Scientist: The target is a bacteriocin immunity protein from Liquorilactobacillus: MKWYSGGKERGDEAIKIIEELLVELKSNVDNEPLENILLSYKNEIMSKSYSIPLLFNRMNLEISKTIRNHGIKLSDVESKKLKELMNLSNIRYGY

The starting nanobody, numbered sequentially along its chain, is: QVQLVESGGGLVQPGGSLRLSCAASGFTFSDAMMGWYRQAPGKQRELVARFISEDFLLYADSVKGRFTISGDNAKNTVYLQMNSLKPEDTAVYYCNADRLSDRSPYEFYDYWGQGTQVTVSS

Predicted starting complex, target first:
Amino acid sequence: MKWYSGGKERGDEAIKIIEELLVELKSNVDNEPLENILLSYKNEIMSKSYSIPLLFNRMNLEISKTIRNHGIKLSDVESKKLKELMNLSNIRYGY
Amino acid sequence: QVQLVESGGGLVQPGGSLRLSCAASGFTFSDAMMGWYRQAPGKQRELVARFISEDFLLYADSVKGRFTISGDNAKNTVYLQMNSLKPEDTAVYYCNADRLSDRSPYEFYDYWGQGTQVTVSS
């Protein structure tokens, strides 16, 4: 079932980007903490939460903390996709 | 308890450089997502740069290639090196720290410094 308050397009885009990221990240076991965070947020987005702006802000903070605490190094492809994901919250003005 | 103190602003000619510093206290630097915002007169505050890690940095399109954000965990300080400055970079620059709430998945803490003025003028 789709969820359809003001964040649908961003929720769908976030899920798409996370799925692509998880494929890329699997090749390096050191990425597992980041994979776990991304999977958790994919599931939360799919649960049809209508608090998408706050969810994205929290997701970005958890991604940031995970990268720092685990010293995660990303490929150029992974880095670009993660920046796309994190920038979804920066486009939101009006919530 | 939490303090963010910006420094390094000033008056500079177009093409010049400035280095801003933001000293943080009252929290562990690695617990927060640090960044720089700016606000020009009559405009909304806008993101300039965010420091995630030494290898993962975000920039506004308008400053890419000219500004560099960096962090020093030992000094709890984030820096913004601003090169090739333009009159449109004139603004008050604010240091920002966002960190997660321990108690709620929908709460986070959002801290701001007092700002430092950057003026780019002939």

Colleague: All structures and binding changes here are computed predictions, not measurements.

Scientist: The first step is I52→S in CDR2, where isoleucine rests against the target's S64, I67 and M86. What happens?

Colleague: Predicted affinity decreases sharply, and no reliable binding pose emerges. A small polar serine probably cannot replace isoleucine's hydrophobic contact with that patch.

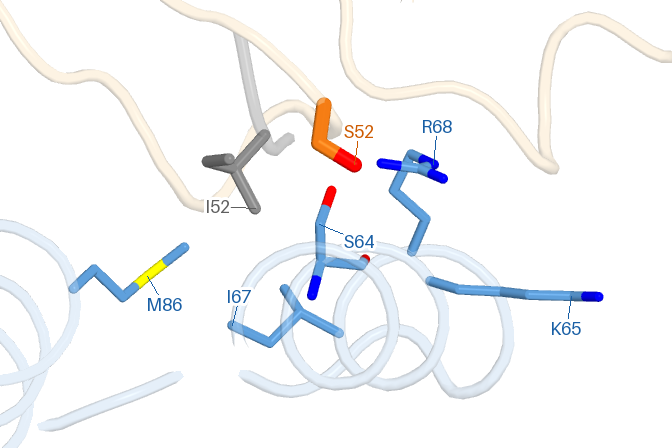
I52→S laid onto the earlier design's pose, with the old side chain gray, the new one orange, and target S64, K65, I67, R68 and M86 blue. Here and below, any dashes link polar atoms that lie close in one sampled model; the text counts only contacts that most of the models share.

Scientist: What about S104→N in CDR3? The serine has a backbone hydrogen bond with target R58.

Colleague: Predicted binding is essentially unchanged, so the starting design remains the reference. Asparagine only grazes R58, while binder L57 gains a backbone hydrogen bond with target K83. The changes may offset each other.

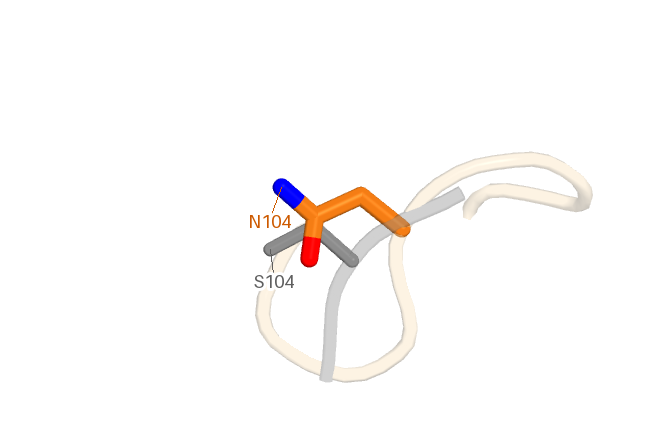
S104→N, with no target residue near enough to draw.

Scientist: Binder S53 lightly brushes the target's I67 and R68. How does S53→E fare?

Colleague: It is predicted to bind far worse, and the nanobody cannot be placed with confidence. Although glutamate could pair with arginine, it may be too long for this spot, or its charge may sit badly beside I67.

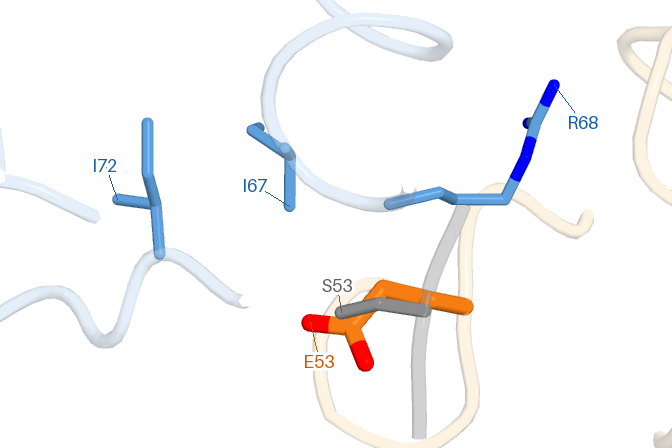
S53→E with target I67, R68 and I72.

Scientist: And A32→D in CDR1, where alanine makes a backbone hydrogen bond with target R68?

Colleague: That is expected to reduce affinity. The bond survives, binder I52 gains its own backbone bond with R68, and binder M33 reaches target N60. These contacts don't explain the loss.

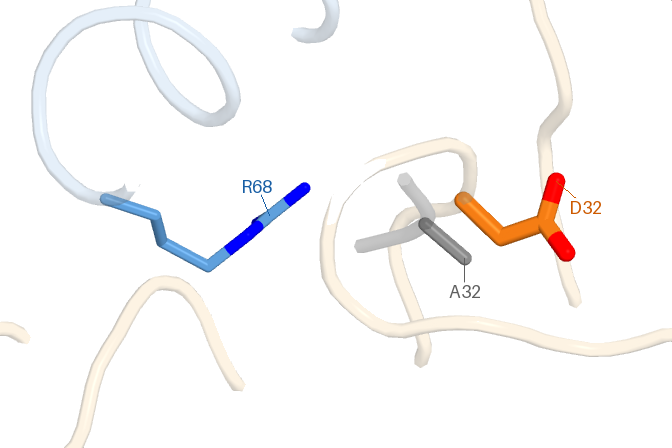
A32→D beside target R68.

Scientist: In CDR3, L100 lies against the target's R58, L61 and E62. What does L100→F do?

Colleague: Predicted affinity stays about level, so leucine is retained. Phenylalanine covers the same residues; binder L57 gains its backbone bond with target K83, while binder P105 loses one with R58. The ring apparently fits without adding much.

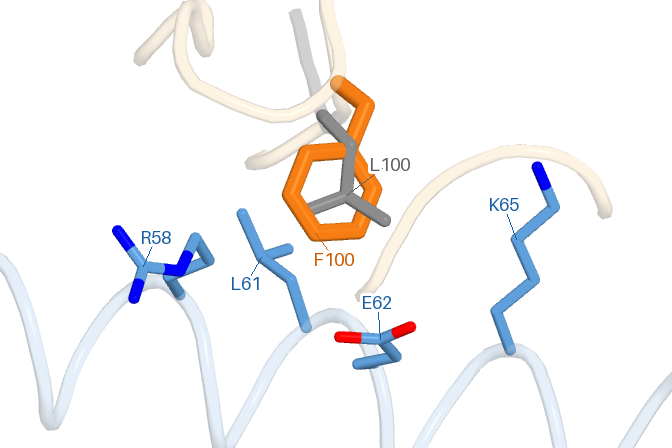
L100→F with target R58, L61, E62 and K65.

Scientist: I52→A returns to the isoleucine that meets target S64, I67 and M86. How does alanine do?

Colleague: It is predicted to diminish binding greatly, leaving no trustworthy pose. Since alanine and serine both fare badly, the likely problem is lost hydrophobic bulk rather than serine's polarity alone.

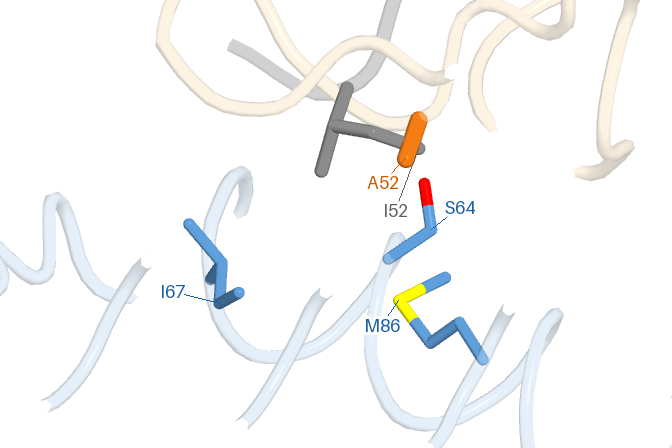
I52→A with target S64, I67 and M86.

Scientist: Next is L58→V in CDR2, where leucine leans on target K83.

Colleague: This is predicted to boost binding and becomes the reference. Valine still contacts K83, and neighboring binder L57 gains a backbone hydrogen bond with it. Valine's branched shape may steady the strand. That bond also appears in the two neutral steps, so it is not a sufficient explanation.

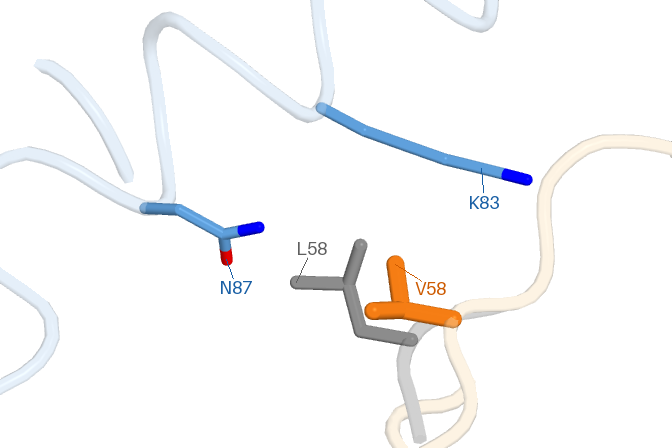
L58→V with target K83 and N87.

Scientist: On that reference, what about L100→A/S104→D/F108→L? L100 contacts target R58, L61 and E62, S104 now has no stable partner, and F108 contacts target N57 and L61.

Colleague: The combination is far inferior by the score. A100 scarcely reaches L61, L108 sits against N57 and R58, and D104 remains unengaged, though binder Y106 picks up R58. Poorer hydrophobic coverage of L61 is a plausible cause, but no substitution is isolated.

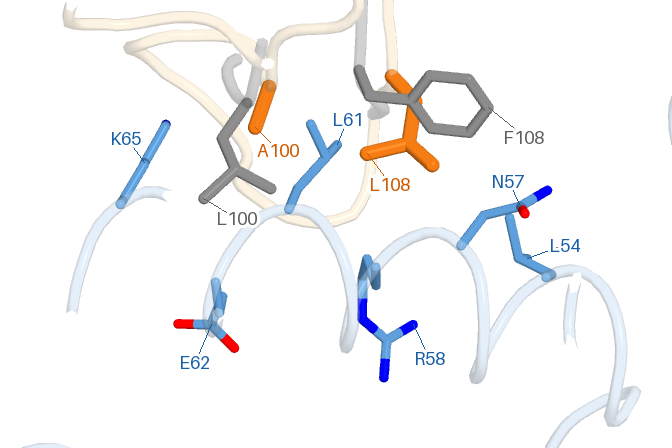
F108→L and L100→A with target L54, N57, R58, L61, E62 and K65.

Scientist: Binder R50 sits near another positive charge, target R92. What comes of R50→Y?

Colleague: A large decrease in predicted affinity, with no dependable pose. Removing an apparent repulsion is no guarantee of improvement: the arginine may have a structural role, or the tyrosine ring may not fit.

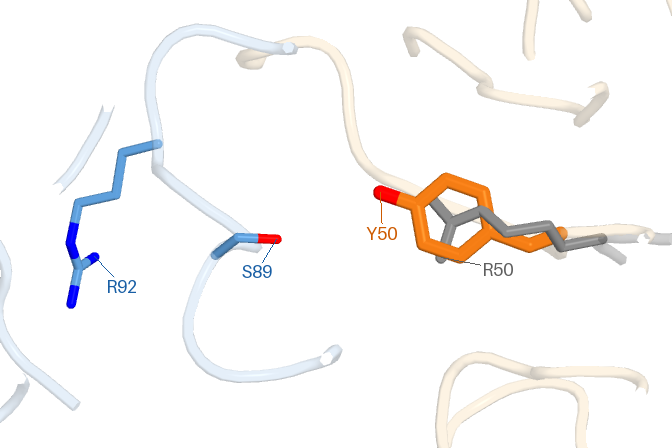
R50→Y with target S89 and R92.

Scientist: How about A32→E, at the alanine with the backbone bond to target R68?

Colleague: It is predicted to bind worse. That bond persists, binder I52 adds a backbone bond with R68, and binder R50 hydrogen-bonds to target N90. Neither acidic replacement at 32 forms a salt bridge with R68, so both may pay for shedding water without compensation.

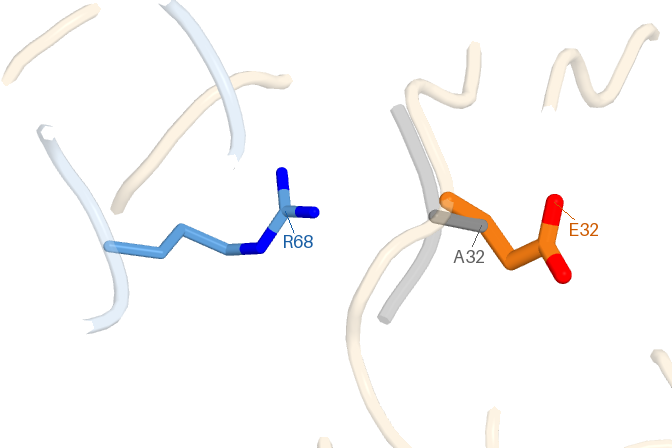
A32→E beside target R68.

Scientist: In CDR3, D98 touches target L61 and forms a salt bridge with target R92. What does D98→G give?

Colleague: It is expected to reduce affinity. Glycine loses the bridge and hardly reaches L61, which probably accounts for the cost. Binder I52 also leaves target M86. New contacts from binder M33, I52 and Y106 to target N60, R68 and R58, respectively, apparently don't compensate.

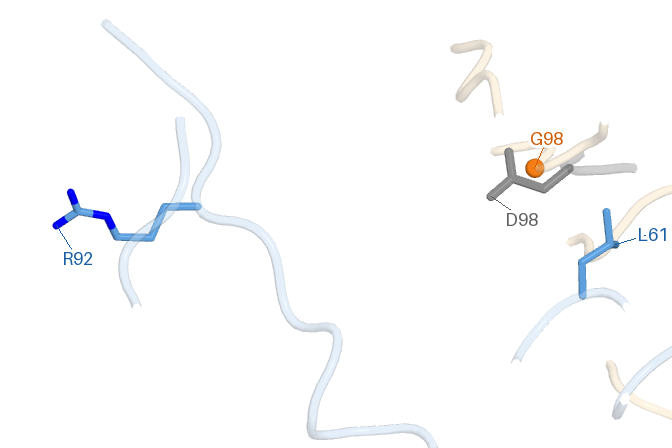
D98→G with target L61 and R92.

Scientist: Then comes S53→T/D98→G/E107→D. S53 grazes target I67 and R68, D98 engages target L61 and R92, and E107 has no lasting contact.

Colleague: Predicted affinity increases, and all three join V58 in the reference. T53 settles against R68, G98 skims L61, and D107 skims target R58. In the framework, Q44 meets target I91 and R45 forms a backbone-to-backbone bond with R92, while binder V58 and L100 let go of target K83 and R58, respectively. Since D98→G alone is unfavorable, one or both companions probably offset or alter its effect.

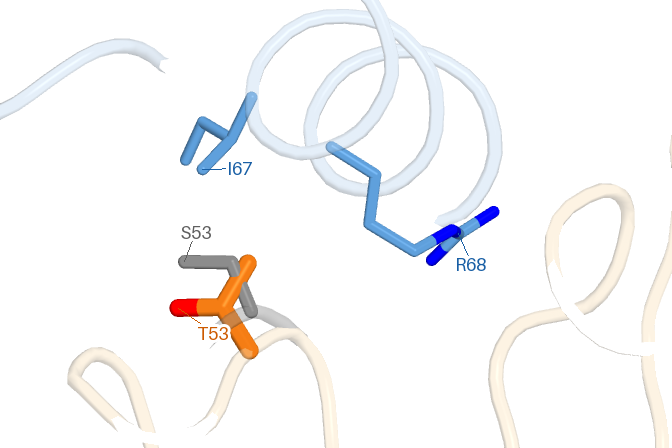
S53→T with target I67 and R68.

Scientist: What of I52→A/F56→E/D110→I? I52 contacts target S64, I67 and M86, F56 nestles among target I67, L74, S79, L82 and K83, and D110 forms a salt bridge with target R92.

Colleague: That is predicted to diminish binding severely, and no convincing pose remains. I52→A is already damaging alone in the starting design. Putting charge into a largely hydrophobic pocket and removing a salt bridge could add to the harm.

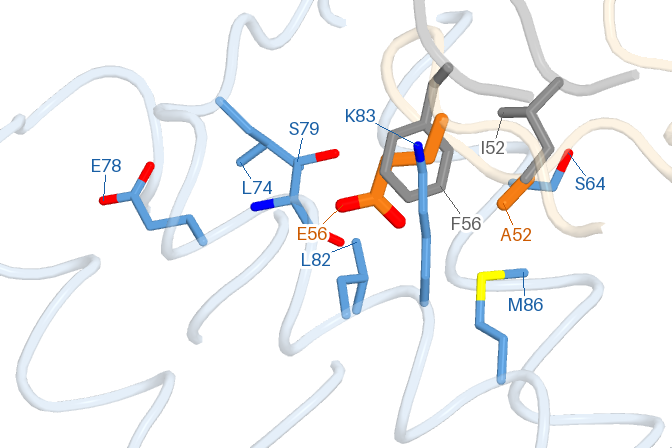
F56→E and I52→A laid onto the earlier design's pose, with target S64, L74, E78, S79, L82, K83 and M86.

Scientist: Binder L100 now rests on target L61 and E62. How does L100→I compare?

Colleague: It is superior by the score and becomes the reference. Isoleucine keeps both contacts, and binder D31 gains a backbone bond with target R68. Binder P105 loses its bond with target R58, and binder F108 leaves target L54 and R58. Branching nearer the backbone may subtly reseat the loop, though the contacts give no clear reason.

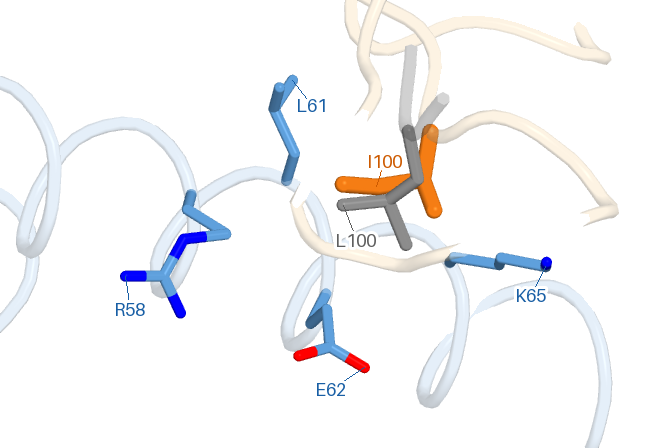
L100→I with target R58, L61, E62 and K65.

Scientist: Consider M33→I/Y106→F/D110→K. M33 lies across target N60, L61 and S64, Y106 against target R58, and D110 pairs with target R92.

Colleague: This is predicted to bind much worse. I33 contacts S64 and target K65, F106 and K110 have no steady partners, and binder Y37 loses its hold on R92, despite some gains elsewhere. Reversing the charge beside R92 is a reasonable suspect, but the other substitutions may share the blame.

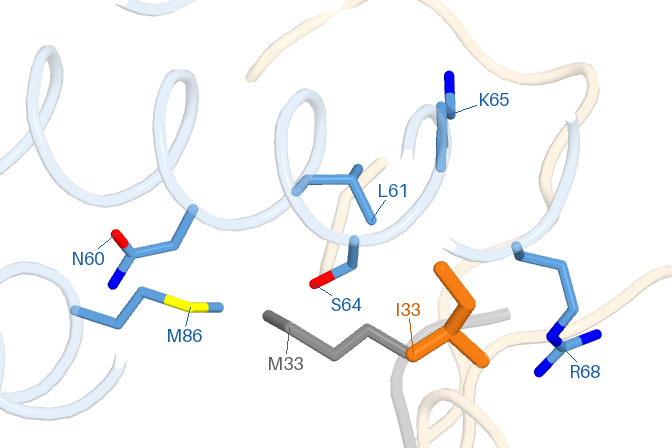
M33→I with target N60, L61, S64, K65, R68 and M86.

Scientist: And L57→F/N96→S/G98→S? L57 has the backbone bond with target K83, while N96 and G98 just brush target R92 and L61, respectively.

Colleague: Together they are expected to reduce affinity substantially. F57 keeps the bond and S98 rests on L61, but S96 has no stable contact. Binder Y37 again loses R92, and binder A32 loses its bond with target R68. Those losses may matter, but cannot be assigned to one substitution.

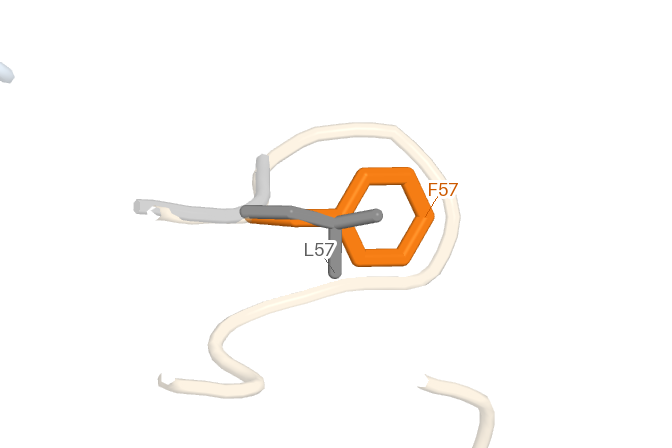
L57→F, with no target residue near enough to draw.

Scientist: What does N96→E do alone, given that asparagine's faint contact with target R92?

Colleague: Predicted affinity decreases steeply. Glutamate finds no steady partner. Binder Y37 loses its hydrogen bond to R92, binder Q39 its bond to the backbone of target Y95, and binder Q44 its contact with target I91. Both variants that alter 96 disturb this area, suggesting that asparagine helps the framework accommodate the target's tail.

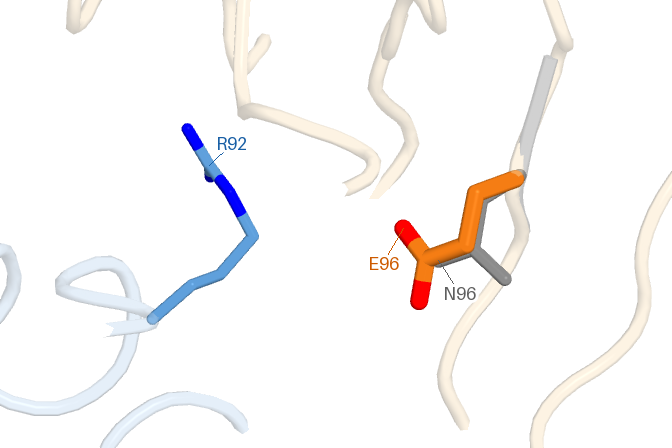
N96→E beside target R92.

Scientist: Which design comes out best overall?

Colleague: The one carrying S53→T/L58→V/D98→G/L100→I/E107→D, which is predicted to bind far better than the start and has a confidently modelled interface: QVQLVESGGGLVQPGGSLRLSCAASGFTFSDAMMGWYRQAPGKQRELVARFITEDFLVYADSVKGRFTISGDNAKNTVYLQMNSLKPEDTAVYYCNAGRISDRSPYDFYDYWGQGTQVTVSS

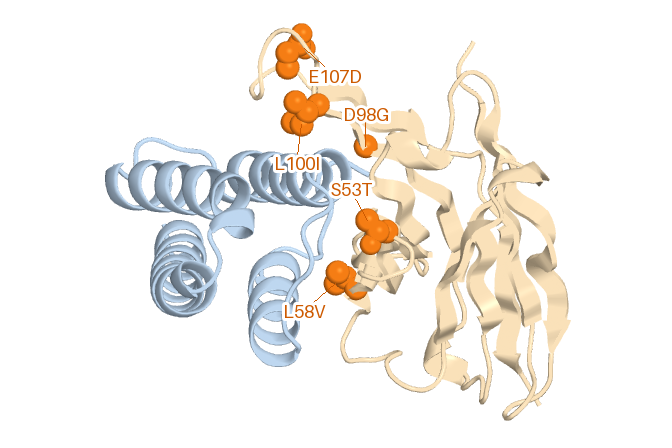
The whole final complex, with the target pale blue, the binder pale orange, and side chains that differ from the start as orange spheres.

Scientist: So what does this target want from a binder?

Colleague: The predictions favor substantial hydrophobic side chains on two patches. Binder I52 and F56 cover the surface around target I67, L82 and M86, while binder M33, I100 and F108 surround target L61. Isoleucine is preferred at binder position 100 and valine at 58. Threonine at 53, glycine at 98 and aspartate at 107 are supported only as a set.

Polar contacts complete the modelled interface. Binder residues 30 to 32 hold target R68 through backbone bonds, and binder D55 and D110 pair with target K73 and R92, respectively. Framework residues, including Y37, Q39, R45 and W112, receive the target's tail from N90 to Y95.

The predictions argue against shrinking binder I52, swapping binder R50 for tyrosine, or placing acids at binder positions 32, 53 and 96 merely because a target arginine is nearby.